Designing a Minibinder for a Fasciclin Domain

A surface that mixes oily side chains with polar and charged ones poses a chemical problem: a binder must displace water from it, and not every group gives up its water cheaply. The mostly helical site studied here is such a surface. It belongs to a fasciclin domain-containing protein from Streptosporangium roseum, and the binder is a 65-residue minibinder.

Target sequence: GNGTPTGNGTPTTVPPGDTESQPRGSEPFGPACSALSNTGNGSFAVMAKEPLASAISSNPNLTSMRTAISRAQMTDRLNTARDVTLFVPVNDAFEKIPADQLGQIFADRDRVIPIVSYHVAKGRHSPSSLSDAVLPTLQGGELTVKRSGDTYTVNEAKVLCGNIQTANATVYFIDTVLEPK

Starting binder: MTLFEIMQNFFKEFIENAPKMTKKEQSDQLDVLDTFYKLLKKGITEEEKKIVRKTIKDLRKYYLG

Every structure here is computed, and every change in binding is a prediction rather than a measurement. Each step makes substitutions in the baseline, meaning the best binder so far.

Step 1. Glutamate 13 changes to lysine. In the binder's first helix, Glu13 forms salt bridges with the target's Arg71 and Arg109. With lysine in place, the binder is predicted to underperform the baseline badly. Lys13 makes no lasting contact, and the binder's Phe10 also loses Arg71. A positive charge facing two arginines probably turns attraction into repulsion. Glu13 stays.

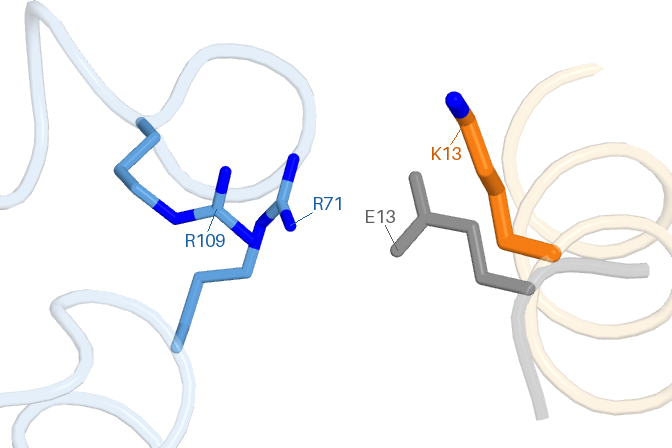
Glutamate 13 to lysine near the target's Arg71 and Arg109, with the old side chain gray, the new one orange and target residues blue. In every panel, a dashed line is a polar contact in that particular model; the discussion ignores those that don't recur across predictions.

Step 2. Aspartate 28 changes to phenylalanine, and leucine 40 to phenylalanine, both in the second helix. Asp28 has no steady partner, while Leu40 rests against the target's Leu102 and Gly103. Under these substitutions, predicted binding is better. Phe28 lies against the target's Arg66 and Ser70, and Phe40 adds Phe106 to its predecessor's contacts. The binder's Asp31 gains a backbone hydrogen bond to Arg66, though Ile6, Thr35 and Leu39 give up some packing. Either ring could help by covering more surface. Both enter the baseline.

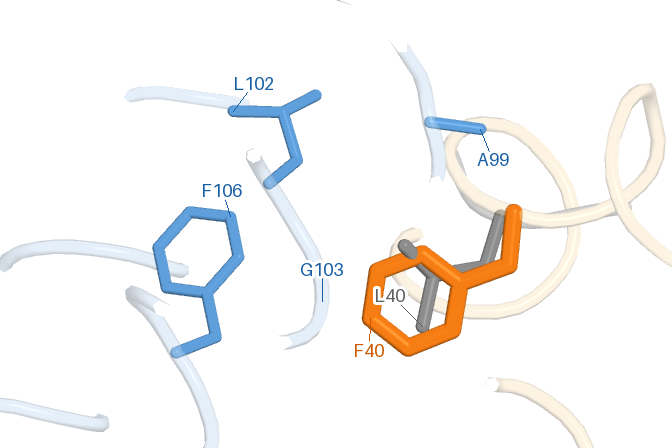
Leucine 40 to phenylalanine, with the target's Ala99, Leu102, Gly103 and Phe106.

Step 3. Isoleucine 6 changes to valine. Ile6, in the first helix, sits against the target's Gly103 and Ala107. For binding, the substitution is predicted to be neutral. Val6 reaches only Ala107, but it is still nonpolar and branched, which seems to be enough. The baseline keeps Ile6.

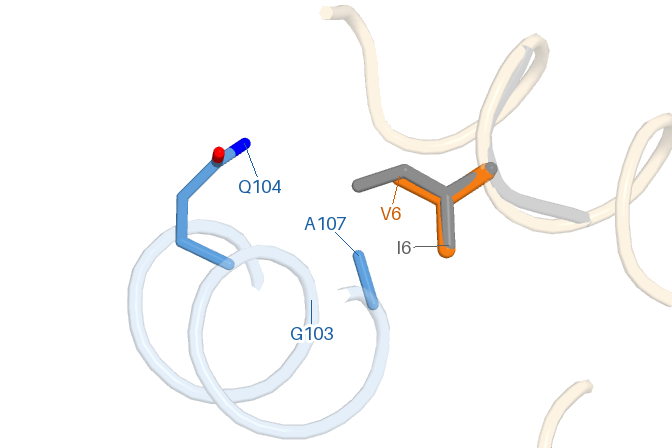
Isoleucine 6 to valine, with the target's Gly103, Gln104 and Ala107.

Step 4. Aspartate 31 changes to tyrosine, and phenylalanine 36 to methionine. In the second helix, Asp31 has its backbone hydrogen bond to the target's Arg66, and Phe36 touches Thr67, Arg71 and Phe106. If this pair is tested, it is expected to come out behind the baseline. Tyr31 meets Thr63 instead of Arg66, and Met36 keeps Thr67 and Phe106 but misses Arg71. The binder's Ile6 and Thr35 gain packing, but Thr35 loses a hydrogen bond to Arg66. Looser contact with the two arginines may explain the result, though the blame cannot be divided. Neither substitution is kept.

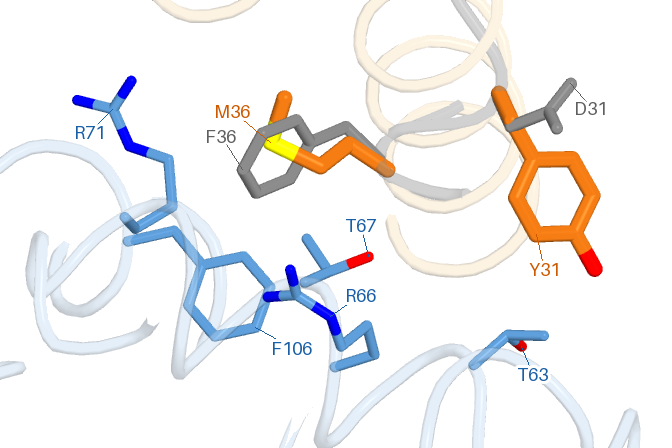
Aspartate 31 to tyrosine and phenylalanine 36 to methionine, with the target's Thr63, Arg66, Thr67, Arg71 and Phe106.

Step 5. Glutamate 13 changes to leucine. In this baseline, Glu13 pairs with the target's Arg71. What leucine does, basically, is reduce predicted binding. Leu13 only grazes Arg71, and the binder's Phe10 again loses that residue. Removing the negative charge evidently has a cost even without reversing it. Glu13 remains.

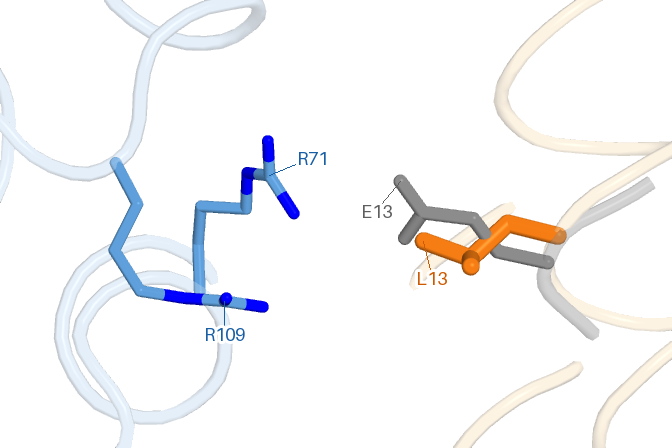
Glutamate 13 to leucine, with the target's Arg71 and Arg109.

Step 6. Phenylalanine 10 changes to leucine, and glutamate 13 to aspartate. Phe10, in the first helix, spans the target's Arg71, Phe106 and Ala107, beside the Glu13 salt bridge. With both in place, the binder is predicted to fall far short of the baseline. Each new residue merely brushes Arg71. Aspartate keeps the charge but is one carbon shorter, and leucine lacks the broad ring, so either may have too little reach. Both are dropped.

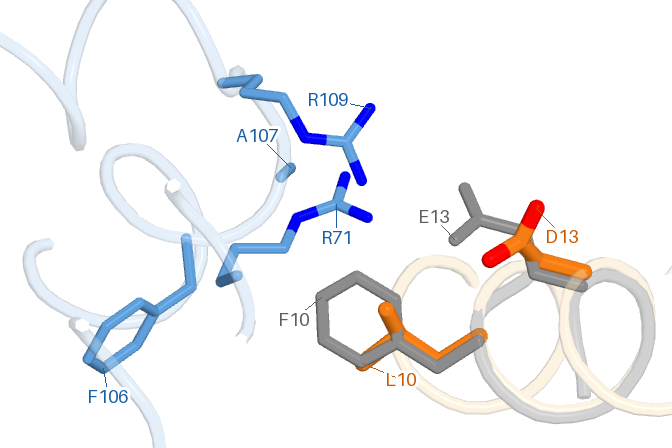
Phenylalanine 10 to leucine and glutamate 13 to aspartate, with the target's Arg71, Phe106, Ala107 and Arg109.

Step 7. Isoleucine 44 changes to methionine. Ile44 lies in a binder loop and makes no steady contact with the target. Under this substitution, computed binding is better. Met44 makes none either, although the binder's Leu39 regains the target's Ser64. The effect may be indirect, since the contacts do not really explain it. Met44 joins the baseline.

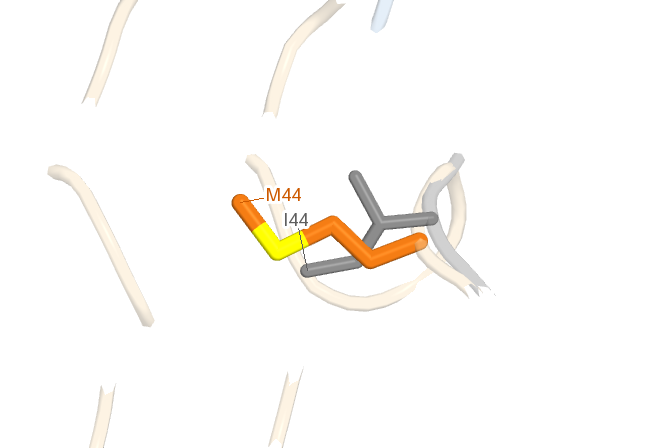
Isoleucine 44 to methionine, with no target residue near enough to be drawn.

Step 8. Leucine 3 changes to tyrosine. Near the start of the first helix, Leu3 nestles against the target's Ala99 and Asp100. For predicted binding, tyrosine is strongly detrimental. The complex cannot be modelled with confidence, so no new contacts can be described. The ring may simply be too bulky for this spot. Leu3 stays.

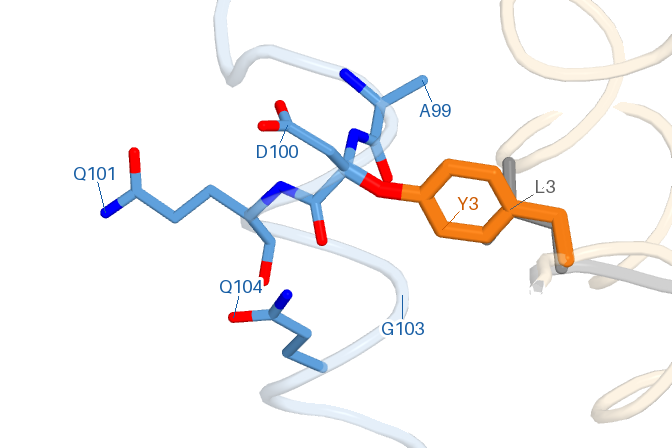
Leucine 3 to tyrosine, with the target's Ala99, Asp100, Gln101, Gly103 and Gln104.

Step 9. Isoleucine 6 changes to lysine. Ile6 covers the target's Gly103 and Ala107. If lysine is tested, it is expected to come out far behind the baseline. Lys6 touches the same residues, but the binder loses backbone hydrogen bonds from Met1 to Gln104 and from Asp31 to Arg66, and Phe36 leaves Arg71. A charge on this small nonpolar patch probably sheds water without compensation. Ile6 is retained.

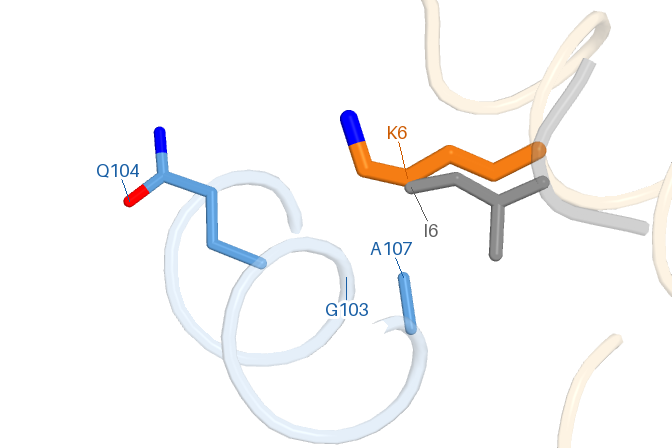
Isoleucine 6 to lysine, with the target's Gly103, Gln104 and Ala107.

Step 10. Phenylalanine 28 changes back to aspartate. Phe28 lies against the target's Arg66 and Ser70. What this does, basically, is leave predicted binding about as it was. Asp28 and Asp31 now form salt bridges with Arg66, while the earlier hydrogen bonds from Asp31 and Thr35 disappear. Charge pairing apparently serves as well as ring packing here, which suggests that Phe40 supplied the gain in step 2. The baseline keeps Phe28.

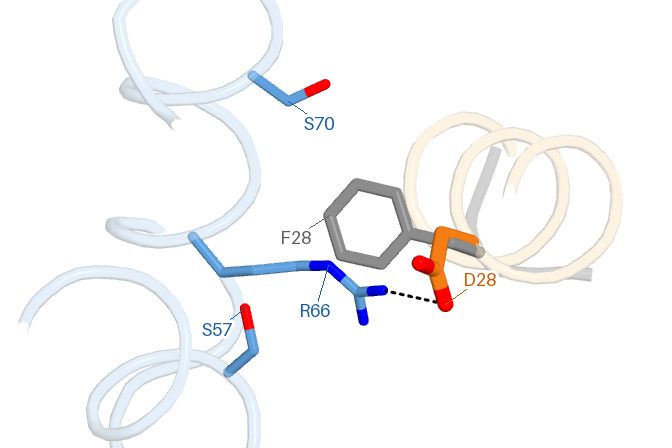
Phenylalanine 28 to aspartate, with the target's Ser57, Arg66 and Ser70.

Step 11. Leucine 3 changes to glutamate. Leu3 contacts the target's Ala99 and Asp100. With glutamate in place, the binder is predicted to underperform the baseline by a wide margin. Glu3 keeps both contacts and adds a hydrogen bond to the backbone of Asp100, while the binder's Met1 loses Gln104. The new bond probably cannot repay placing one acid beside another. Taken with step 8, this points to a need for a moderately sized nonpolar side chain. Leu3 remains.

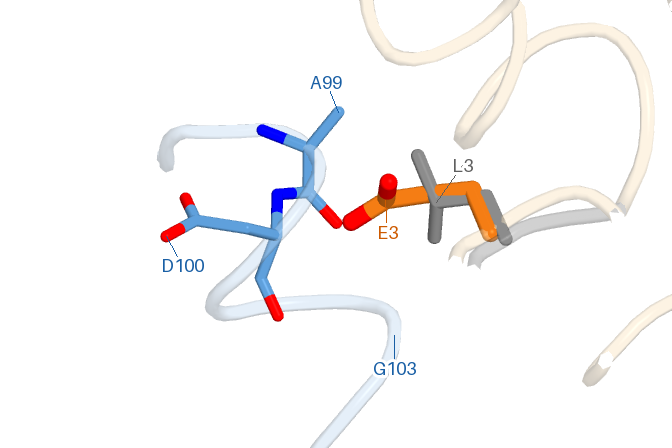
Leucine 3 to glutamate, with the target's Ala99, Asp100 and Gly103.

Step 12. Isoleucine 6 changes to valine, now in the baseline carrying Met44. Ile6 still touches the target's Gly103 and Ala107. Under this substitution, predicted binding is essentially unaffected. Val6 keeps only Ala107, and the binder's Met1 loses its backbone hydrogen bond to Gln104. That bond therefore seems dispensable, and is unlikely to explain steps 9 and 11. Ile6 stays.

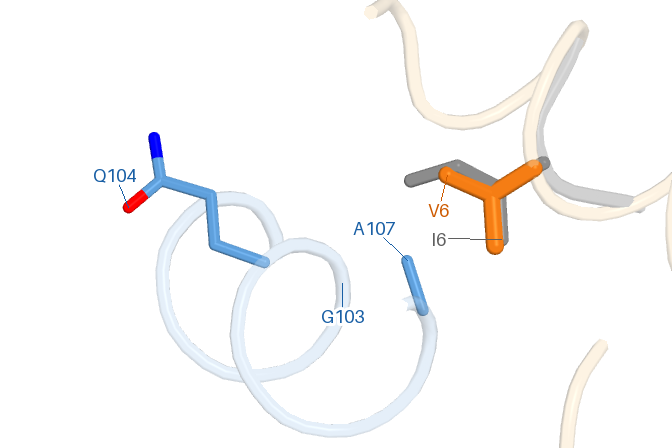
Isoleucine 6 to valine, with the target's Gly103, Gln104 and Ala107.

Step 13. Glutamine 29 changes to leucine. From the second helix, Gln29 hydrogen bonds to the target's Ser70. For binding, leucine is predicted to be detrimental. Leu29 hardly reaches Ser70 and has no polar group to offer its hydroxyl, which likely accounts for the loss. Gln29 is retained.

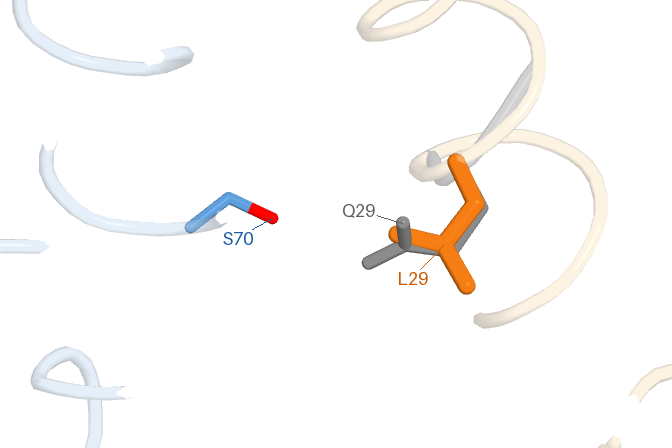
Glutamine 29 to leucine, with the target's Ser70.

Step 14. Isoleucine 6 changes to methionine, and phenylalanine 28 to isoleucine. Ile6 rests on the target's Gly103 and Ala107, and Phe28 on Arg66 and Ser70. If this pair is tested, it is expected to come out far behind the baseline. Met6 trades Ala107 for Gln104, Ile28 finds no steady partner, and the binder's Met1, Asp31 and Leu39 also lose contacts. Methionine may fit less snugly than a branched side chain, while isoleucine offers Arg66 neither ring nor charge. Either could be responsible, and neither is kept.

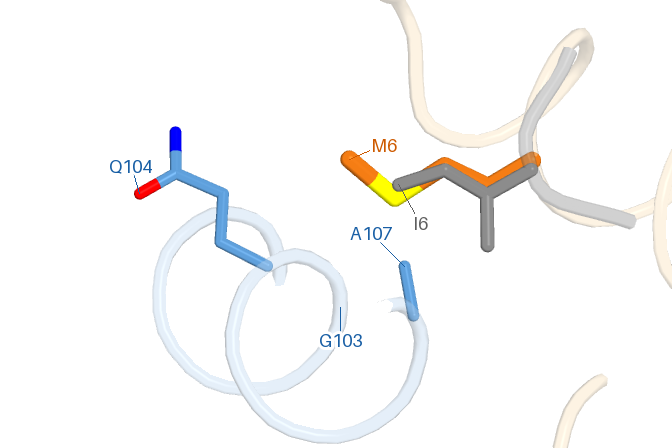
Isoleucine 6 to methionine, with the target's Gly103, Gln104 and Ala107.

Step 15. Phenylalanine 36 changes to glutamate. Phe36 lies against the target's Thr67, Arg71 and Phe106. What glutamate does, basically, is boost predicted binding. Glu36 still touches Thr67 and Phe106 and now forms a salt bridge with Arg71, although the binder's Asp31, Thr35 and Leu39 give up contacts. Its carbon stem probably preserves some packing while its tip pairs with the arginine, which the methionine of step 4 cannot do. Glu36 is carried forward.

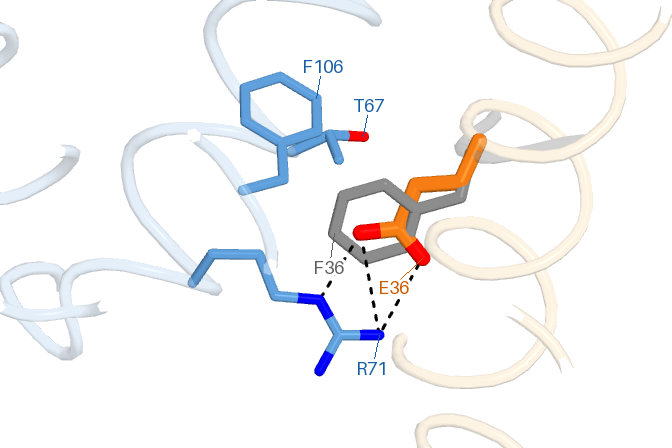
Phenylalanine 36 to glutamate, with the target's Thr67, Arg71 and Phe106.

The best design overall carries Phe28, Glu36, Phe40 and Met44. It is predicted to bind far better than the starting binder, and its interface is modelled with confidence.

Final binder: MTLFEIMQNFFKEFIENAPKMTKKEQSFQLDVLDTEYKLFKKGMTEEEKKIVRKTIKDLRKYYLG

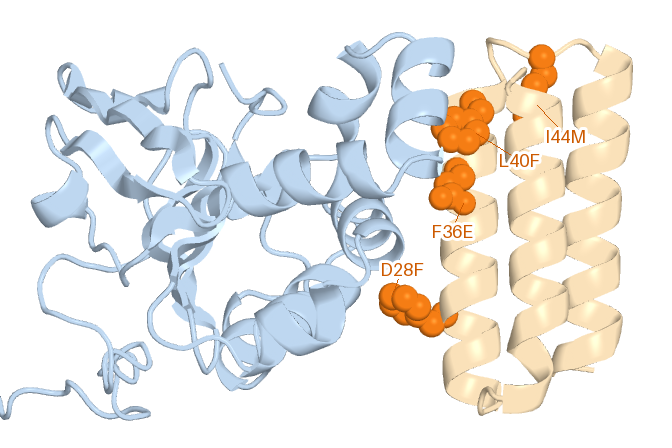
The final complex, with the target pale blue, the binder pale orange and the side chains that differ from the start as orange spheres.

What does this target want? The predictions favor glutamates at binder positions 13 and 36, both paired with the target's Arg71. Along the target's stretch from Ala99 to Ala107, they favor nonpolar side chains of suitable size: leucine at binder position 3, isoleucine or valine at 6, and probably phenylalanine at 10 and 40, although neither ring is varied alone. Position 29 prefers a hydrogen-bonding partner for the target's Ser70, and position 28 accepts either a ring or an acid beside Arg66. Methionine is favored at 44, for unclear reasons.

The predictions argue against a positive or nonpolar side chain at 13, an acid or a bulky ring at 3, lysine at 6 and leucine at 29. Charge appears to pay where the target offers an opposite charge within reach, and to be costly where it does not.